The surface that this binder covers on its target, a CarD-like/TRCF RNAP-interacting domain-containing protein from an Oscillospiraceae bacterium, has two parts. One is a pair of helices with exposed nonpolar side chains among charged ones. The other is a stretch of strands and loops beside them.

The target's sequence is: MYKVGDLIVYGKTGVCRVEEIKPIDPEGSGEEVLYYTLNPLYRPGTAFVPVNSDKVQLRPIISKKEVEELIEKIPSIDVKAYYNSSLSQLIDYYEQSFSSHSCLDLIKLTMSLYKKKRDLEEQNRKFGVVDGRFMKKAEELLFGEFATVLEIPIEDVPEYIANRVGDEYLE

The starting design, a 70-residue minibinder, is: GKIRLIPRPKLSEEEREAYLRRAEELQRLIEETKDEELRRRYERMRDAVLEEYLDEKERSDNPYVYYEYQ

The two are predicted to dock like this:
């Protein structure tokens, strides 16, 4: 059970701070259930999440050591751009990278999308709306968590990575 | 501002299919249209459909997140 002040990751909402833990009656049924009030650090909104829900995926932020270990793995990661003319299948494919809630999967997804963007630019082809939305979401989640752990501005995270492993991540 | 708990975003499979069918139909028009100005109009329309779908999908994926009005 998390405590007020904890920094946690809430699925695709990303890094949140636990602001309150209190009973609420969200349906007006007369029955109060214990909820976290979560404030996302890098997106708008407030989350009200049942403390004892099996359907909610919460985890602590990773450690600084884990961030550094992940960054060190980047040069060994080999990814391919993914193409699919079916919008449904393209969306389903990208969604799989979020299901594990792992930073490693998000690193692989961002690298794959960066490669796709470069490949399309070289072919004078457009990086699509679906591609762009998933890249933005993956960056928000990944860089948001890294920024929180490293205590640097989120916009500085790409340079932090590049300083350690060269431009391989962005290529 | 006021926060209302509990409406989950509702994106049915029928709605999802309708969005994607519309986007794919526009994609075919883009590929068939030779007039550049008309093609660009179809591209904007396809992108708008996809943006609307992805907004609805995001709300469906985050059922416990509530937004303050601006």

All structures and outcomes here come from computed predictions, and none is a laboratory measurement.

The binder's first helix lies by the target's Leu87, Ser88 and Asp92. Its second helix crosses the target's Ile91, Val129, Val130 and Arg133, and its two strands meet the target's Phe48. Each variant is compared with the reference, the best design so far, which at first is the starting design.

E51D, in the binder's second helix, is predicted to be harmless. Glu51 rests against the target's Val129 and forms a salt bridge with Arg133. The shorter aspartate keeps the bridge but loses Val129, suggesting that this nonpolar contact adds little. A tie does not replace the reference, so Glu51 stays.

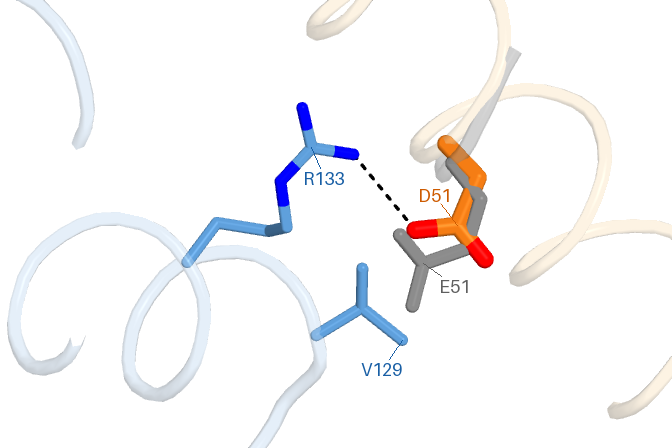
E51D beside the target's Val129 and Arg133, with the old side chain in gray, the new one in orange and target residues in blue. Dashes in these pictures mark polar contacts in a single prediction; only those that persist from model to model count as bonds in the text.

The prediction for E24I, in the first helix, is that it is harmful. Glu24 lies against the target's Leu87, which might seem to invite a nonpolar replacement, yet isoleucine finds no lasting partner. Farther away, the binder's Tyr64 loses its backbone hydrogen bond to the target's Phe48. A side chain that branches close to the backbone may lack the reach needed here, and the mutation is dropped.

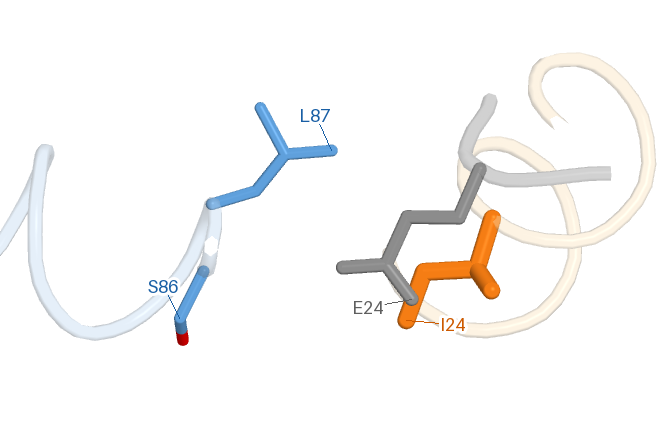
E24I with the target's Ser86 and Leu87.

L50K is also predicted to be harmful. Leu50, in the second helix, sits against the target's Val129 and Val130, whereas lysine leaves both for Leu87. The binder's Arg16 also loses its bonds to the target's Ser88 and Asp92. The likely cost is putting a charge where two valines offer only hydrocarbon. The reference keeps its leucine.

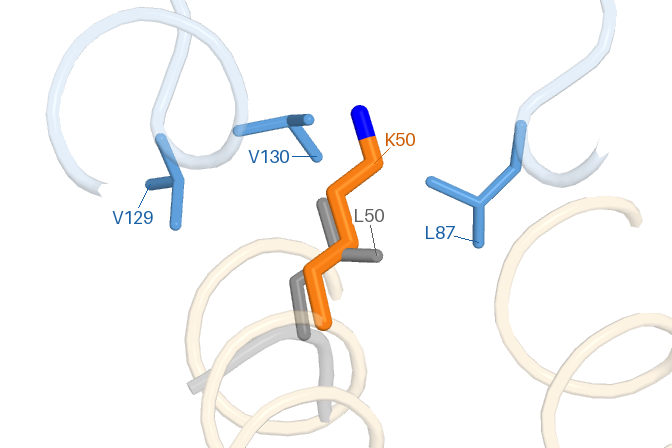
L50K with the target's Leu87, Val129 and Val130.

Together, D47L, E51W, L54W and K57Y are predicted to be very harmful. The binder's positions 47, 51 and 57 give up salt bridges to the target's Lys126, Arg133 and Glu95, respectively. Trp54 adds the target's Val129 to the Val130 and Arg133 that leucine touched, but Trp51 has no consistent partner, and the binder settles in a different position. Trading so much charge pairing for bulk may spoil the fit, though no single mutation can be blamed. None is kept.

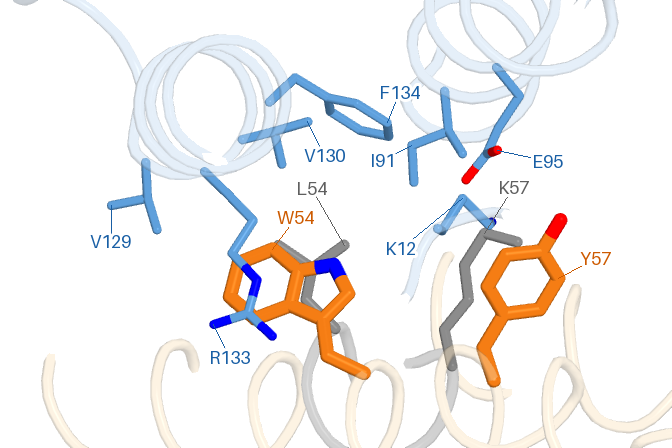
L54W and K57Y near the target's Ile91, Glu95, Val129, Val130 and Arg133.

The next variant combines R16F, R46Y, D47F and L54I, and is predicted to be strongly harmful. Phe16 replaces the binder's links to the target's Ser88 and Asp92 with nothing durable. Tyr46 and Phe47 both lean on the target's Val129, ending a repulsion and a salt bridge, respectively, with Lys126. Ile54 exchanges the target's Val130 for Phe134. The binder is displaced, perhaps by aromatic rings crowding one valine, and the set is discarded.

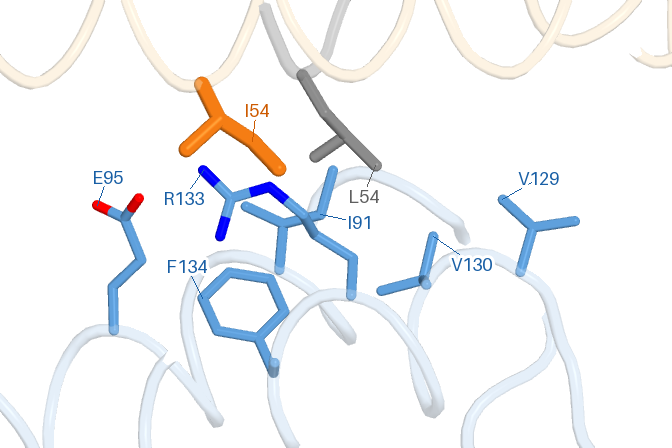
L54I among the target's Ile91, Val129, Val130, Arg133 and Phe134.

E24Q is predicted to be helpful. Glutamine keeps the glutamate's contact with the target's Leu87 and adds hydrogen bonds to the backbone of Ser85 and Leu87. Nearby, the binder's Leu20 now reaches the target's Ile91. The two side chains are nearly the same size, but an amide can donate hydrogen bonds as well as accept them, which neither charged glutamate nor isoleucine can do. That probably explains the gain, and this variant becomes the reference.

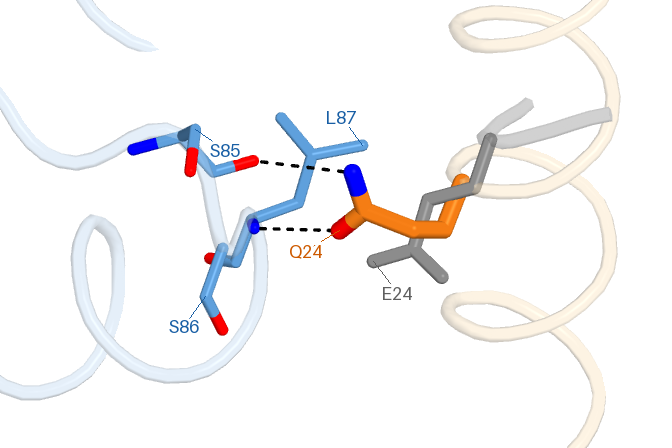
E24Q with the target's Ser85, Ser86 and Leu87.

E51H, L54F, D61E and N62R, made together, are predicted to be helpful too. Phe54 keeps the target's Val130 and Arg133 and adds Ile91 and Phe134, so one ring spans both target helices. His51 stays against the target's Val129 and hydrogen-bonds to Arg133 in place of the salt bridge. Glu61 preserves the pairing with the target's Lys12 and no longer sits close to the like-charged Glu95, while Arg62 brings a positive charge near the target's Arg43.

The wider reach of Phe54 is an appealing explanation, but it is not tested alone, and the binder's Leu5 also gains a backbone hydrogen bond to the target's Pro26. All four mutations enter the new reference.

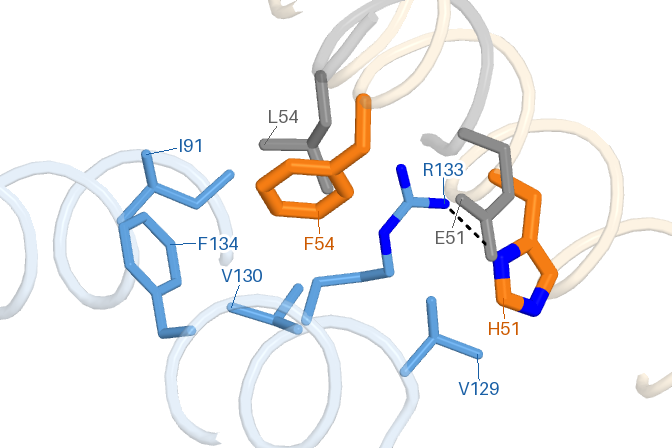
L54F and E51H with the target's Ile91, Val129, Val130, Arg133 and Phe134.

Combining I3L, L5M, L50W and Y64I is predicted to be very harmful. Leu3 and Met5 keep their predecessors' nonpolar partners around the target's Phe48, though the backbone bond to Pro26 goes. Ile64 loses tyrosine's hold on Phe48. Trp50 touches more of the target than leucine, adding Leu87 and Ile91, but the binder's Leu20 loses Ile91. The large ring may be wedging the helices apart, although the strand mutations could also contribute. The reference stands.

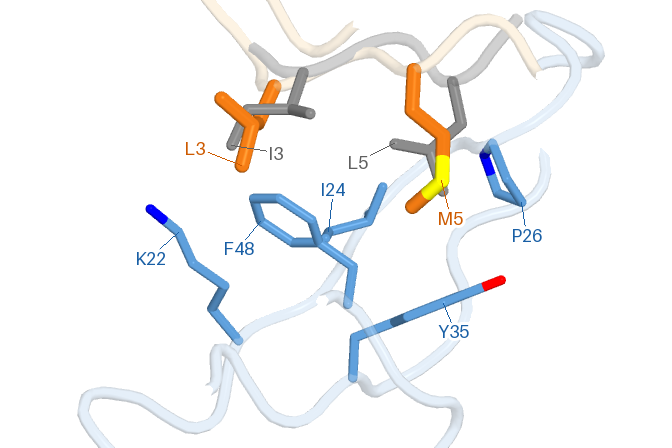
L5M and I3L near the target's Ile24, Pro26, Tyr35 and Phe48.

R28D reverses a charge in the first helix and is predicted to be harmless. Neither arginine nor aspartate engages the target consistently at this position, which probably explains the indifference. The mutation is not adopted.

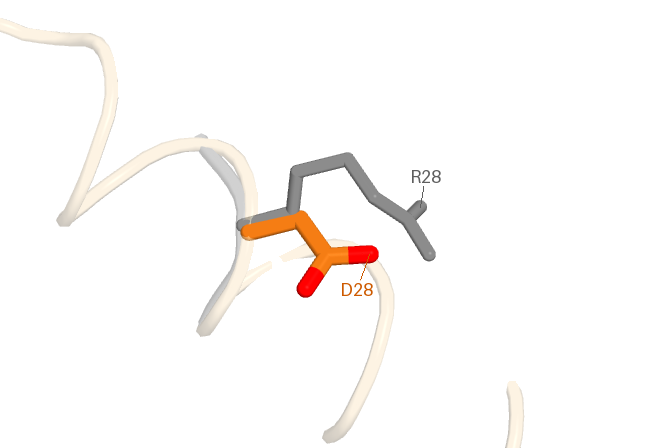
R28D, with no target residue close enough to be drawn.

A variant carrying R4K, R8P, E13P and Y66A is likewise predicted to be harmless. The binder's positions 8 and 13 have no regular target partner before or after. Lys4 drops arginine's contacts with the target's Glu27 and Gly28, and Ala66 keeps Phe48 but gives up Thr46. These contacts appear dispensable, at least in this combination. The reference is unchanged.

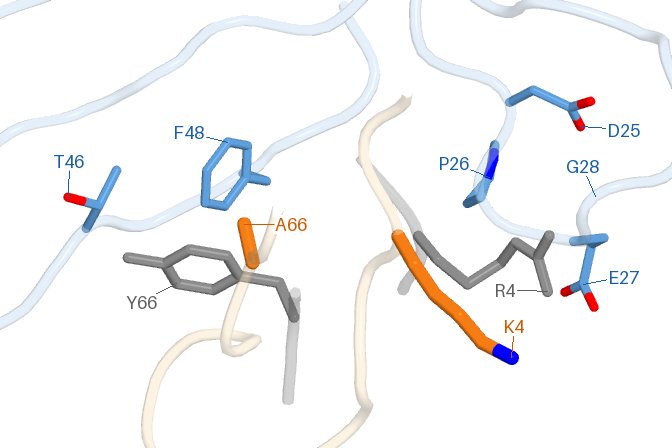
R4K and Y66A with the target's Glu27, Gly28, Thr46 and Phe48.

For D47N, the predicted effect is harmless. Asparagine stays against the target's Val129 but cannot form aspartate's salt bridge with Lys126. Water competes well for exposed charges, which may be why the bridge seems worth so little. Asp47 remains in the reference.

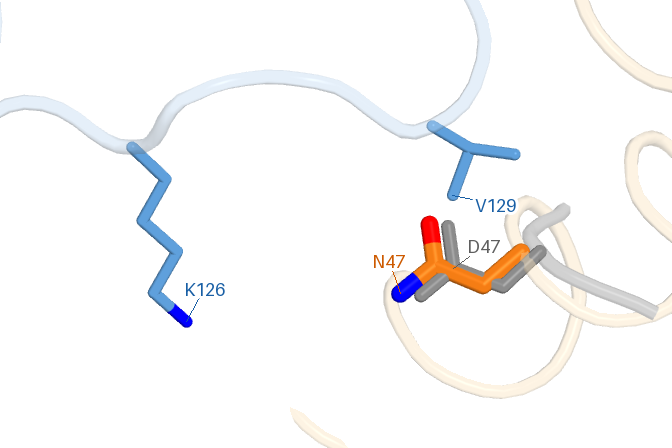
D47N with the target's Lys126 and Val129.

Y53E, in the second helix, is predicted to be harmful. The tyrosine covers the target's Ile91, while glutamate makes no dependable contact, and the binder's Gln24 also stops resting on the target's Leu87. A small charged group is presumably a poor substitute for a broad ring over an isoleucine. Tyr53 is retained.

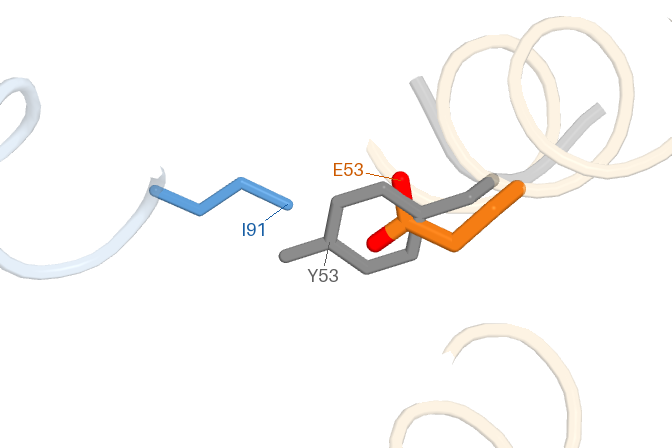
Y53E with the target's Ile91.

With I3V, F54R, D55A and Y64S together, the variant is predicted to be severely harmful. No reliable bound arrangement emerges, so only the old contacts can be read. The set removes the binder's Phe54 from its largely nonpolar site and ends Asp55's salt bridge with the target's Arg133. It also shrinks Ile3 and Tyr64, which both touch the target's Phe48. Placing an arginine beside the target's Arg133 is a plausible cause but is not isolated. The variant is rejected.

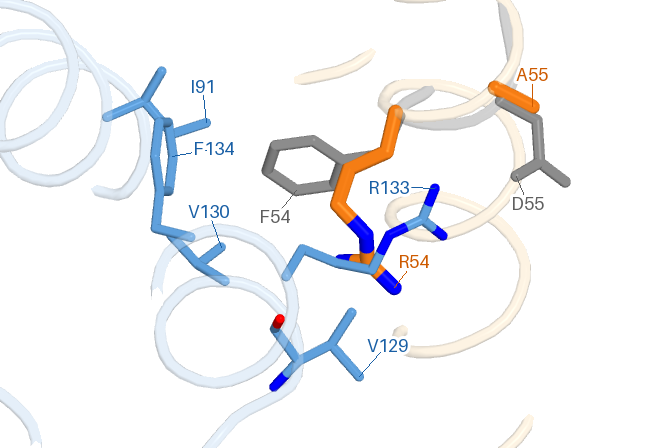
F54R and D55A, laid onto the reference's pose, with the target's Ile91, Val130, Arg133 and Phe134.

A23F is predicted to be harmful. Ala23, in the first helix, only grazes the target's Leu87, and phenylalanine makes fuller contact. However, the binder's Gln24 loses its hydrogen bond to the backbone of the target's Ser85, and the binder's Leu20 loses the target's Ile91. The ring seems to win its contact by disturbing its neighbors, so alanine stays.

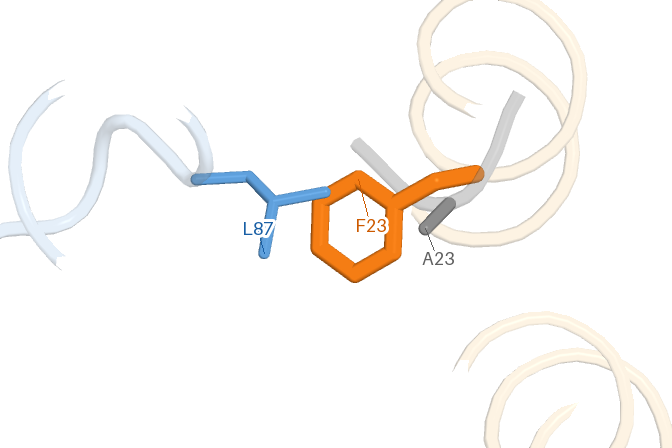
A23F with the target's Leu87.

Q27M, R46K, L50S and E61L are jointly predicted to be very harmful, and the binder cannot be placed with any certainty. In the reference, Gln27 only brushes the target's Ser85 and Leu87, and Arg46 sits by the like-charged Lys126. The larger losses are probably Leu50's cover of the target's two valines and Glu61's salt bridge with the target's Lys12. The first would agree with L50K, but the effects cannot be separated. Nothing is carried forward.

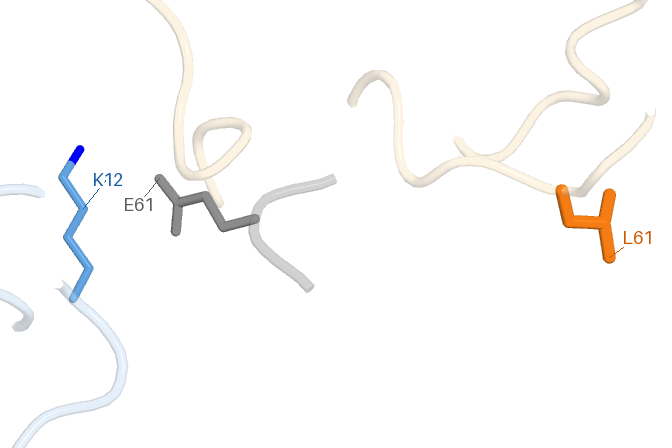
E61L, laid onto the reference's pose, with the target's Lys12.

R16G is predicted to be harmless, even though glycine gives up both a hydrogen bond to the target's Ser88 and a salt bridge with Asp92. Meanwhile, the binder's Glu61 switches its salt bridge from the target's Lys12 to Arg43. The result suggests that losing Arg16's bonds does not by itself explain the earlier harmful variants. The reference keeps Arg16.

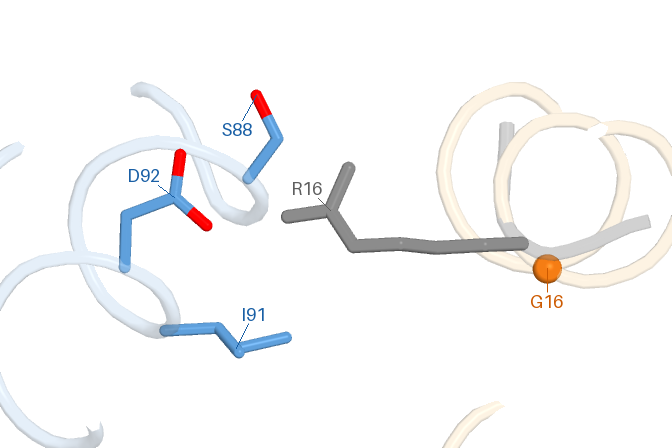
R16G with the target's Ser88, Ile91 and Asp92.

The combination of L5Q, L20P, A23E and Y53E is predicted to be highly harmful. Gln5 loses leucine's contacts with the target's Pro26, Tyr35 and Phe48. Both Pro20 and Glu53 let go of the target's Ile91, while Glu23, like alanine, only skims Leu87. Y53E is already unfavorable alone. The further damage may come from the lost strand contacts or from proline distorting the first helix. The set is dropped.

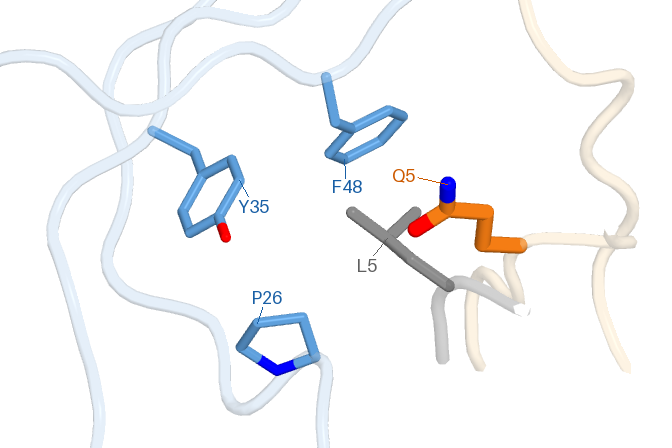
L5Q with the target's Pro26, Tyr35 and Phe48.

I3Q, E32S, Y64P and Y66A are predicted to be harmless as a group. Gln3 trades the target's Ile24 and Phe48 for a hydrogen bond to Lys22, and the binder's position 32 stays clear of the target. Pro64 loses the hydrogen bond to the target's Phe48 and hardly meets its surface, while Ala66 again keeps Phe48 but not Thr46. The binder's strands seem able to spare much of this contact. The reference stays as it is.

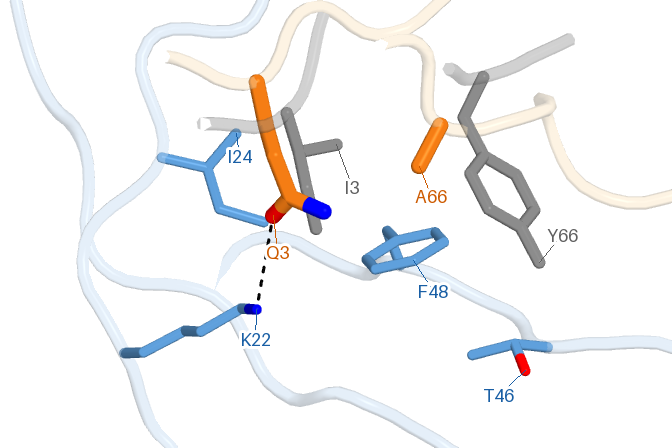
I3Q and Y66A with the target's Lys22, Ile24, Thr46 and Phe48.

The best design overall carries E24Q, E51H, L54F, D61E and N62R. It is predicted to be far better than the start, and its interface is modelled with confidence.

Its sequence is: GKIRLIPRPKLSEEEREAYLRRAQELQRLIEETKDEELRRRYERMRDAVLHEYFDEKERSERPYVYYEYQ

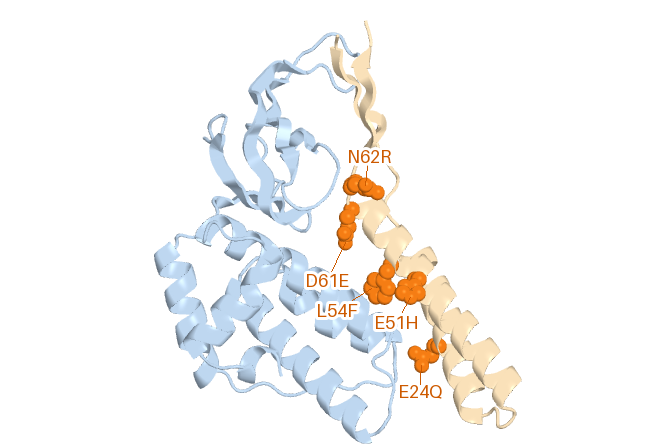
The final complex, with the target in pale blue, the binder in pale orange and the side chains that differ from the start as orange spheres.

The predictions favor a binder that covers the nonpolar patch on the target's helices with well-fitted side chains. Single mutations support leucine at binder position 50 against the target's Val129 and Val130, and tyrosine at 53 over Ile91. They also support glutamine at 24, bonding to the backbone of the target's Ser85 and Leu87, with a small residue next to it at 23. Phenylalanine at 54, spanning the target's Ile91, Val130, Arg133 and Phe134, is favored only as part of a group. The evidence is similarly indirect for leucine at 5 and 20, and for acidic residues at 55 and 61 facing the target's Arg133 and Lys12.

There is more freedom at binder positions 16, 28 and 47, and apparently at 3, 4, 64 and 66. What the predictions disfavor is charge at 50 or 53, isoleucine at 24, and bulk that gains a contact while unsettling its neighbors.